Side-chain replacements in a nanobody against ribosomal protein bL21c

The target is large ribosomal subunit protein bL21c.

Target sequence: MLYAIIEASGKQLWIEPGFFYDLNRIEANPGDSIFFERVLLVKNNEEILVGNPCLSRVKVEATVLRHLRAKKVLVYKMKPKKGTRLKQGHRQDLTRIMINSIHINNKVVTK

Starting nanobody, numbered sequentially along the chain: QVQLQESGGGLVQPGGSLRLSCAASGTISSLYSAGWYRQAPGKERELVASINWPDQTDYAESVEGRFTISRDNVKNTLYLQMNSLKPEDTAMYYCRDFATNSWGQGTQVTVSS

Computed backbone of the complex, before any changes:
């Protein structure tokens, strides 16, 4: 099992190669490769590397897929009552990424 | 390493369809996470579609609803079904394996008005 825990935008994220993740907007173009360098932990099968607080020789490569806004959430669960409606829209600017690989000592770790 | 070979490009009229294929071969080839890029003359290469391990897909806005990415894990082949083609879809199309950062040589798609 291969995964890492990274810190991005002040939050900790559990990530695996080959998965999509929606993060707060990242200033990069769709199709670009980016690296997350604040890596707190890596699990590589039976081996676990834990940072203090970060693993200096570990980085995570990702590809920016696209920018999007979170779907507007209309809270109409309470709307069944007549004459009373509460509409709350919340949309956050997001960037969808795909995790390409985890690099340890500048070498790609494969599963 | 993985080697990628695109095919299925060609000349097509607007409104037509094409299906691109990208065959993966080599010591280890899975197209675990993969995508299609395109590059029109004089423009930067852009990501068109991607697919990940649990078969979730993502599309550029310009092609959503018209293009479909898919994968056959038995044949180690990535596909791009392109419907309702427009002249602006004319480009060299490239297959990419994200895990190995490998690219194919490309296949030309030309949509003539």
């Amino acid at each position: 099992m291969l995964y890492a825990i990274i810190e991005a935008s002040g939050k900790q994220l559990w990530i695996e190669p080959g998965f999509f993740y929606d993060l707060n907007r990242i200033e990069a173009n769709p199709g670009d490769s980016i690296f997350f360098e604040r890596v707190l932990l890596v699990k590589n099968n039976e081996e676990i590397l834990v940072g203090n607080p970060c693993l200096s020789r570990v980085k995570v490569e990702a590809t920016v897929l696209r920018h999007l806004r979170a779907k507007k959430v209309l809270v109409y669960k309470m709307k069944p009552k007549k004459g009373t409606r509460l509409k709350q829209g919340h949309r956050q600017d997001l960037t969808r990424i795909m995790i390409n690989s985890i690099h340890i000592n500048n070498k790609v770790v494969t599963k | 390493q993985v080697q990628l070979q695109e095919s299925g490009g060609g000349l097509v009229q607007p409104g037509g369809s094409l299906r691109l294929s990208c065959a993966a071969s080599g010591t280890i080839s899975s197209l675990y996470s993969a995508g299609w890029y395109r590059q029109a003359p004089g423009k930067e290469r852009e990501l068109v579609a991607s697919i990940n391990w649990p078969d979730q897909t993502d599309y550029a806005e310009s092609v959503e609803g018209r293009f479909t990415i898919s994968r056959d894990n038995v044949k180690n082949t990535l596909y791009l079904q392109m419907n309702s083609l427009k002249p602006e879809d004319t480009a060299m199309y490239y297959c990419r394996d994200f895990a190995t950062n490998s690219w194919g040589q490309g296949t030309q798609v030309t949509v003539s008005s």

Nothing here has been assayed, so all structures and all effects on binding are a model's predictions.

1. The I51L plus F98I mutant should bind the target far less avidly than the starting design, our first reference. In the binder, Phe98 of CDR3 lies against target Thr63, Met98 and Asn100, while Ile51 of CDR2 only grazes target Met98. The mutant cannot be placed on the target with confidence. Losing the aromatic ring is a plausible cause, but the two replacements cannot be separated here, and neither is kept.

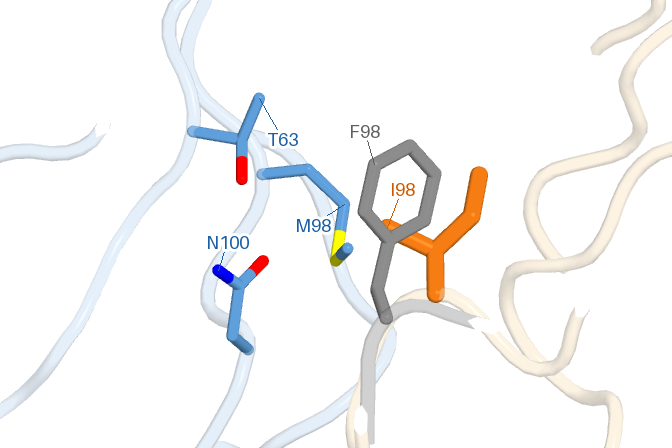
F98I beside target Thr63, Met98 and Asn100, with the old side chain gray, the new one orange and target residues blue. Only one of the repeated predictions is pictured each time, with dashes for its possible hydrogen bonds; some don't hold up in repeat predictions, and the text doesn't count them.

2. Consider S33A, which is predicted to improve binding. This CDR1 residue rests on target Met98 as either serine or alanine, and a methyl group probably suits that nonpolar neighbor better than a hydroxyl does. Nearby, binder Tyr32 gains contact with target Pro17 and a hydrogen bond to the backbone of target Asn100, and the backbones of binder Trp53 and target Gly18 become hydrogen bonded. This mutant becomes the reference.

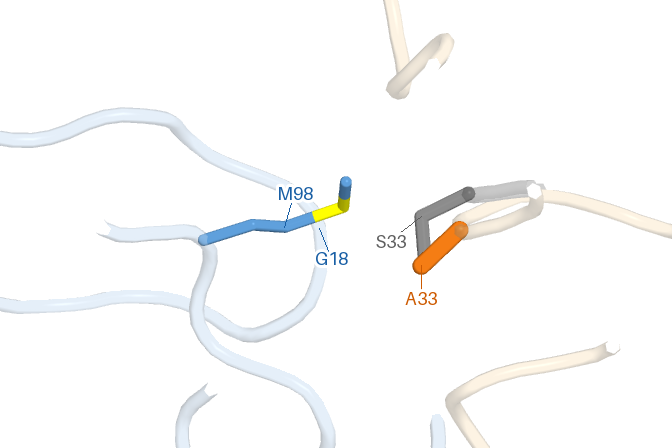
S33A with target Gly18 and Met98.

3. Introduced into the reference, W53R produces a predicted gain in binding. The CDR2 arginine keeps the backbone hydrogen bond to target Gly18, adds a bond to the backbone of target Pro17, and lies along target Gly18 and Phe19. Its flexible stem and polar tip may fit this spot better than a rigid indole. Elsewhere, binder Tyr37 and Leu47 leave target Gly31, binder Arg96 bonds to that glycine's backbone, and binder Phe98 adds contact with target Leu65 and a backbone hydrogen bond to target Asn100. W53R is carried forward.

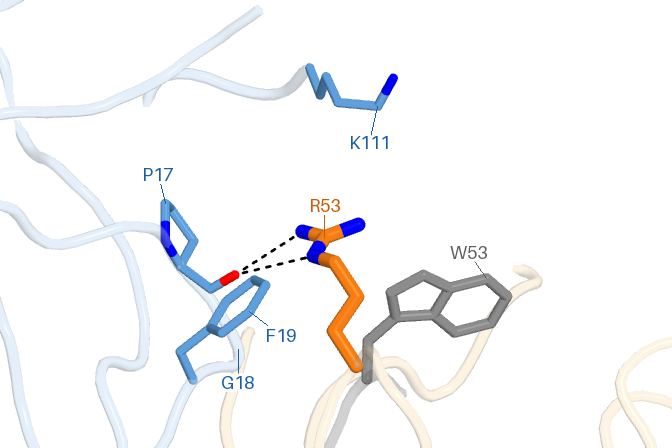
W53R with target Pro17, Gly18, Phe19 and Lys111.

4. The A99L mutant should bind the target about as well as the reference does. Binder Ala99 in CDR3 only brushes target Asn100 and Ser101. Leucine reaches target Pro17, but binder Tyr32 loses its hold on target Pro17, Gly18 and Asn100. This looks like one side chain displacing another from the same patch, and alanine stays.

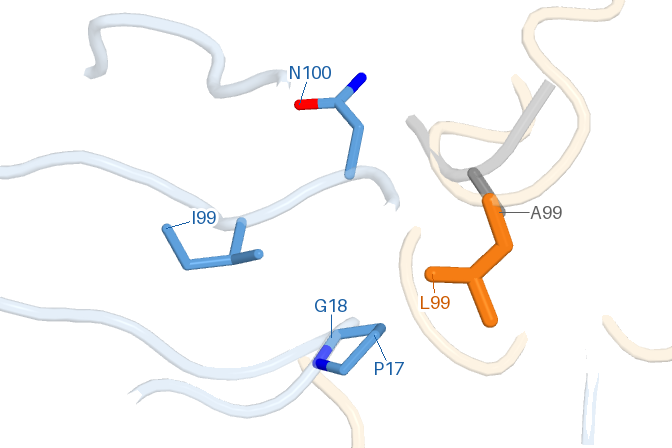
A99L with target Pro17, Gly18, Ile99 and Asn100.

5. Consider Q56F, which is expected to leave binding much as it is. Both glutamine and phenylalanine at this CDR2 position sit against target Phe20. Pairing two aromatic rings can be favorable, but the glutamine may already supply what packing is useful here. The replacement is not kept.

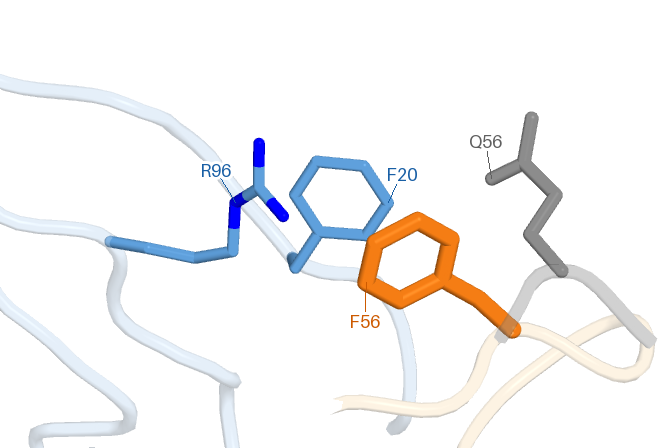
Q56F with target Phe20 and Arg96.

6. Introduced together into the reference, N52F and D58Y produce a large predicted loss in binding. Binder Asn52 contacts target Phe20 and Met98, while binder Asp58 touches target Phe20 and forms salt bridges with target Arg66 and Arg96. No reliable complex emerges for the mutant. Tyrosine removes the charge that complements those arginines, and phenylalanine may crowd the asparagine's site, so either could be responsible. Both are dropped.

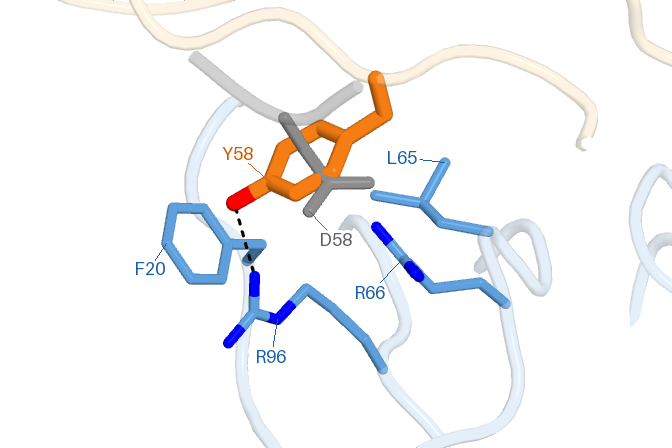
D58Y with target Phe20, Leu65, Arg66 and Arg96.

7. The A33K plus F98L mutant should bind far less avidly than the reference. Binder Ala33 and Phe98 both lean on target Met98, and the phenylalanine also covers target Thr63 and Leu65. The mutant's position on the target is uncertain. Lysine brings length and charge to a site that held a methyl group, and leucine offers less surface than a ring, but the share of each is unknown. The reference stands.

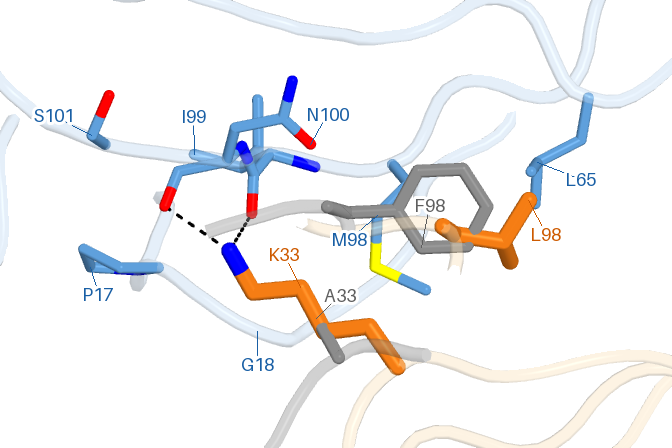
F98L and A33K with target Pro17, Gly18, Leu65 and Met98 through Ser101.

8. Consider A33S with T57I, a pair predicted to worsen binding greatly. The direct contacts hardly change: binder residue 33 still meets target Met98, and binder residue 57 still just skims target Phe20. However, binder Tyr32 loses the contacts with target Pro17 and Asn100 that arrived in mutant 2. Undoing S33A probably accounts for some of the loss, and the isoleucine may add to it. Neither is kept.

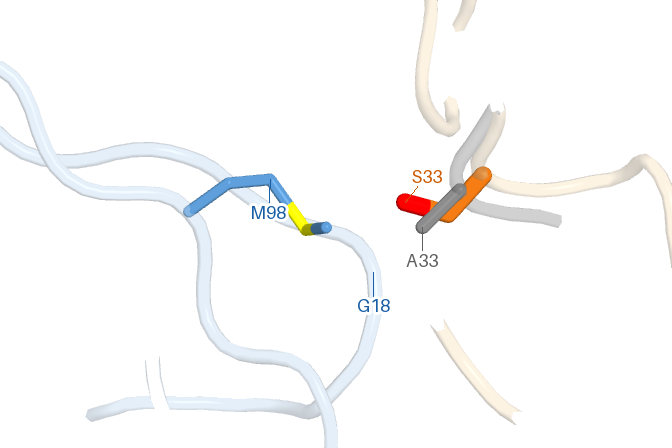
A33S with target Gly18 and Met98.

9. Introduced into the reference, Y32L produces essentially no net change in predicted binding. The CDR1 tyrosine touches target Pro17 and Gly18 and bonds to the backbone of target Asn100, whereas leucine makes no lasting contact. Binder framework residues Tyr37 and Leu47 return to target Gly31, which may compensate, although binder Arg96 and Phe98 give up the contacts they gained in mutant 3. The reference keeps its tyrosine.

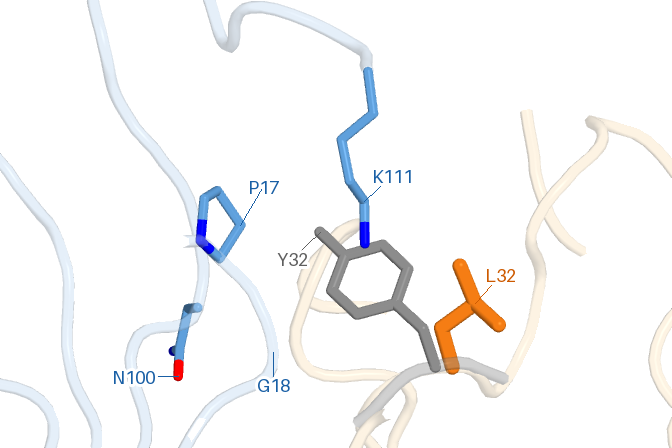
Y32L with target Pro17, Gly18, Asn100 and Lys111.

10. The Y32L plus Q56E mutant should bind much as the reference does. Leucine again gives up the tyrosine's contacts, and glutamate lies against target Phe20 just as glutamine did. The two side chains are similar in shape, and the added charge makes no salt bridge, which may be why little changes. The pair is not adopted.

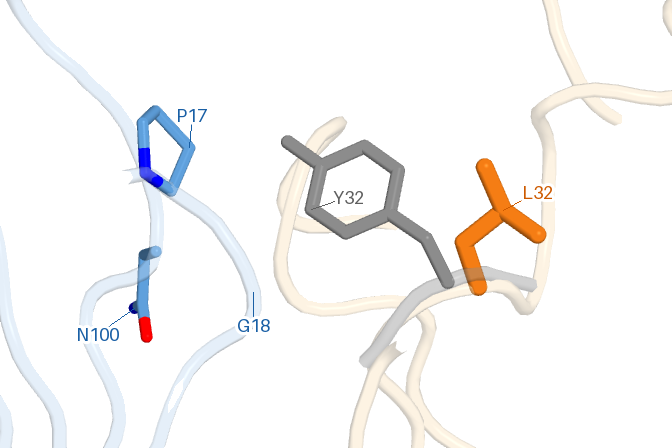
Y32L with target Pro17, Gly18 and Asn100.

11. Consider N52I, which is predicted to weaken binding severely. Binder Asn52 sits against target Phe20 and Met98, so a hydrophobic residue might seem a natural match, yet the mutant has no dependable placement on the target. Isoleucine is close to asparagine in size, which suggests that its branched shape or the missing amide is the trouble. Asparagine stays.

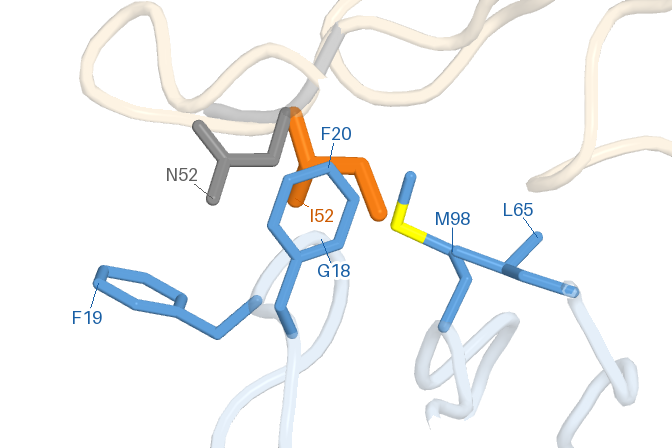
N52I laid onto the reference's pose, with target Gly18, Phe19, Phe20, Leu65 and Met98.

12. Introduced into the reference, N52W produces a large loss in computed binding. Tryptophan keeps the contacts with target Phe20 and Met98 and extends to target Phe19 and Leu65. Its CDR2 neighbors lose out, though: Arg53 no longer bonds to target Pro17, Pro54 leaves target Phe19, and Asp58 leaves target Phe20. The bulky ring seems to gain its own contacts at the expense of the rest of the loop, and it is discarded.

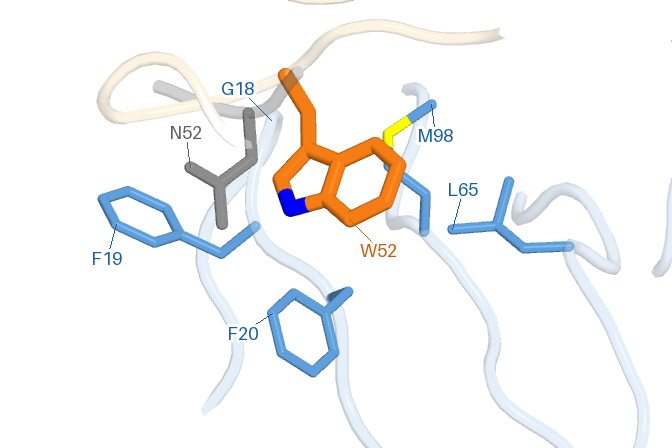
N52W with target Gly18, Phe19, Phe20, Leu65 and Met98.

13. The Y32S mutant should bind about as avidly as the reference. Like leucine, serine forfeits the contacts with target Pro17, Gly18 and Asn100, while the binder's framework regains target Gly31. With two such different side chains tolerated, the tyrosine appears dispensable despite its contacts. The reference is unchanged.

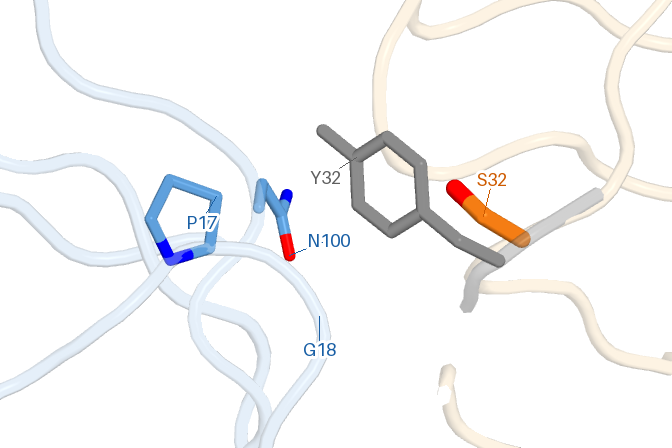
Y32S with target Pro17, Gly18 and Asn100.

14. Consider A34G with Q56E, a pair predicted to improve binding. Binder residue 34 has no stable target contact before or after, and binder residue 56 stays on target Phe20. Binder Tyr37 and Leu47 regain target Gly31, but that also happens in mutants that bring no gain, so the contacts do not explain the result. The neutral outcome of mutant 10 hints at a role for the glycine, though it is never tested alone. Both replacements enter the reference.

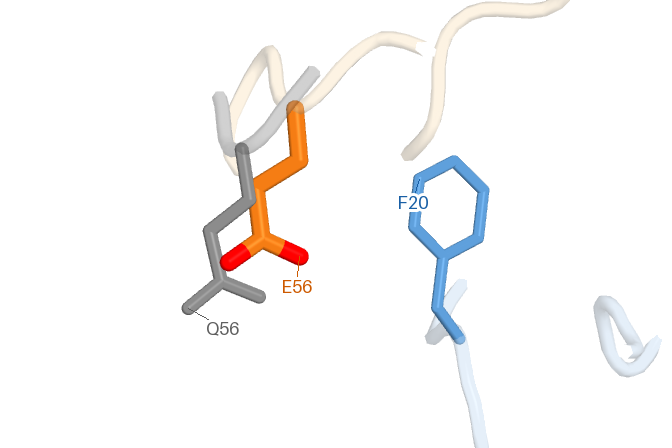
Q56E with target Phe20.

15. Introduced into this new reference, S29D produces no appreciable change in predicted binding. The CDR1 serine scarcely reaches target Thr110, while aspartate contacts target Lys111. The charges are complementary, but a lysine at the very end of the chain is probably too mobile and exposed to offer much. Serine is retained.

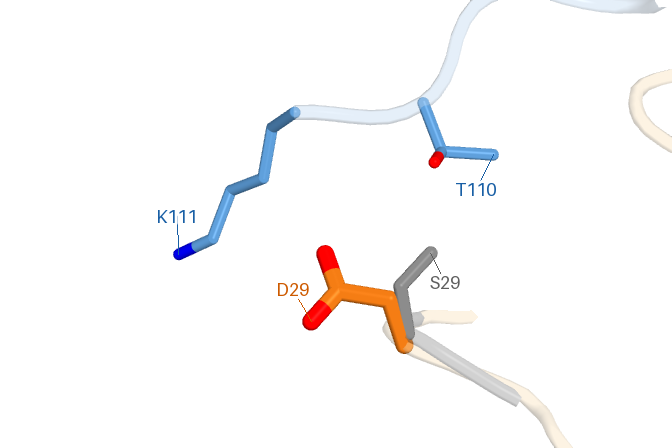
S29D with target Thr110 and Lys111.

16. The F98I mutant should bind less avidly than the reference. Isoleucine holds on to target Asn100 but loses target Thr63 and Met98, and a new hydrogen bond from binder Arg96 to target Thr63 does not make up the difference. Seen on its own this time, the replacement suggests that a broad, flat ring is needed to span these strand residues. Phenylalanine stays.

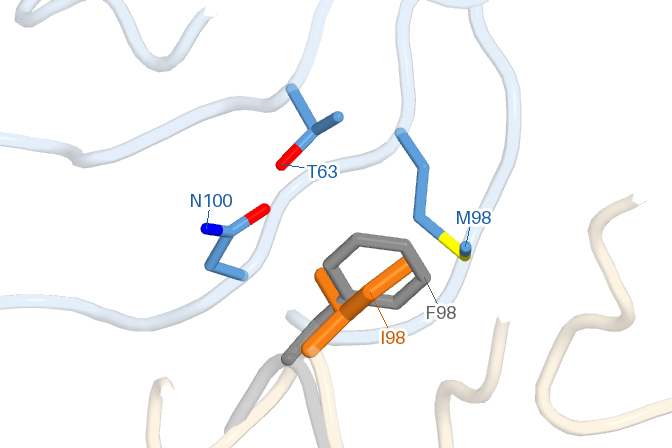
F98I with target Thr63, Met98 and Asn100.

17. Consider E56Y with T57W, a pair expected to worsen binding sharply. Tyrosine keeps the contact with target Phe20 and both touches and hydrogen bonds to target Arg96. Tryptophan loses even the threonine's glancing contact with target Phe20. Meanwhile, binder Asp58 comes off target Phe20, and binder Tyr32 off target Pro17 and Asn100. Since a ring at binder position 56 is tolerated in mutant 5, the tryptophan is the likelier cause, though this is unproven. Neither is kept.

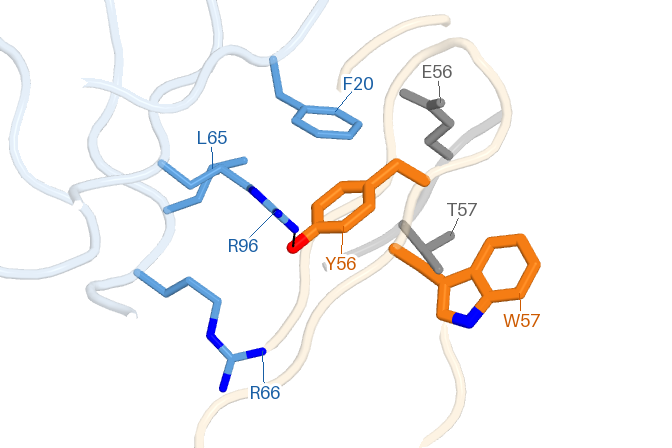
E56Y and T57W with target Phe20, Leu65, Arg66 and Arg96.

18. Introduced together into the reference, N52R and P54F produce a large predicted loss in binding. Binder Asn52 and Pro54 rest on target Phe20 and Phe19 respectively, and the mutant yields no trustworthy binding geometry. Arginine may be too large for the site, and removing proline may loosen the CDR2 turn, but the effects cannot be told apart. Both are dropped.

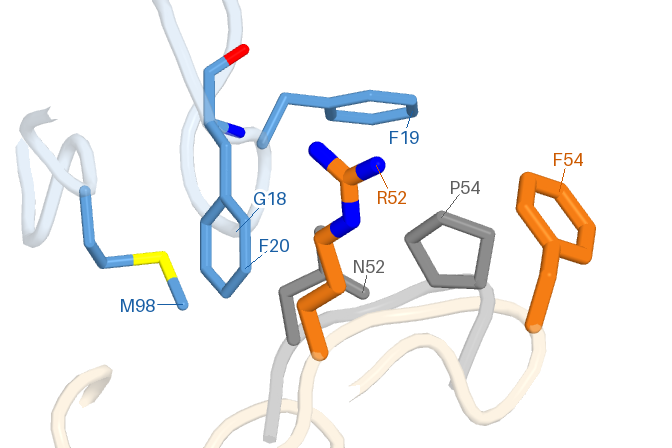
N52R and P54F with target Gly18, Phe19, Phe20 and Met98.

The best design overall is mutant 14, which carries S33A, A34G, W53R and Q56E. It is predicted to bind far better than the starting nanobody, and its interface is modelled with confidence.

Final sequence: QVQLQESGGGLVQPGGSLRLSCAASGTISSLYAGGWYRQAPGKERELVASINRPDETDYAESVEGRFTISRDNVKNTLYLQMNSLKPEDTAMYYCRDFATNSWGQGTQVTVSS

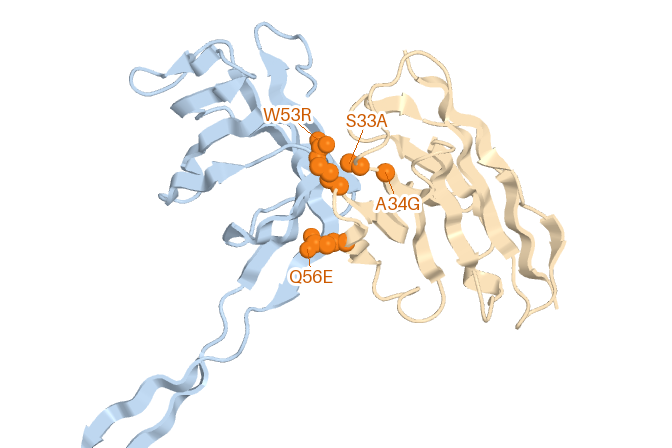
The final complex, with the target pale blue, the binder pale orange and side chains that differ from the start as orange spheres.

The predictions favor a binder that covers the target's strand surface around Phe19, Phe20, Leu65 and Met98, with CDR2 doing much of the work. In that loop they favor Asn52 against target Phe20 and Arg53 along target Pro17 to Phe19. Binder Pro54 on target Phe19 and the acidic Asp58 facing target Arg66 and Arg96 also look worth keeping, though neither is replaced alone. Beside target Met98, the preference is for a small nonpolar alanine at binder position 33 and an aromatic phenylalanine at 98. Binder Gly34 and Glu56 are favored as a pair, and framework Tyr37 and Leu47 complete the interface at target Gly31.

Binder positions 29, 32, 56 and 99 tolerate the single replacements tried, without predicted benefit. The predictions argue against replacing binder Asn52 with hydrophobic or bulky residues, against trading binder Phe98 for an aliphatic side chain and, more tentatively, against enlarging binder Thr57. Extra contacts from a larger side chain bring no predicted gain here when neighboring residues lose theirs.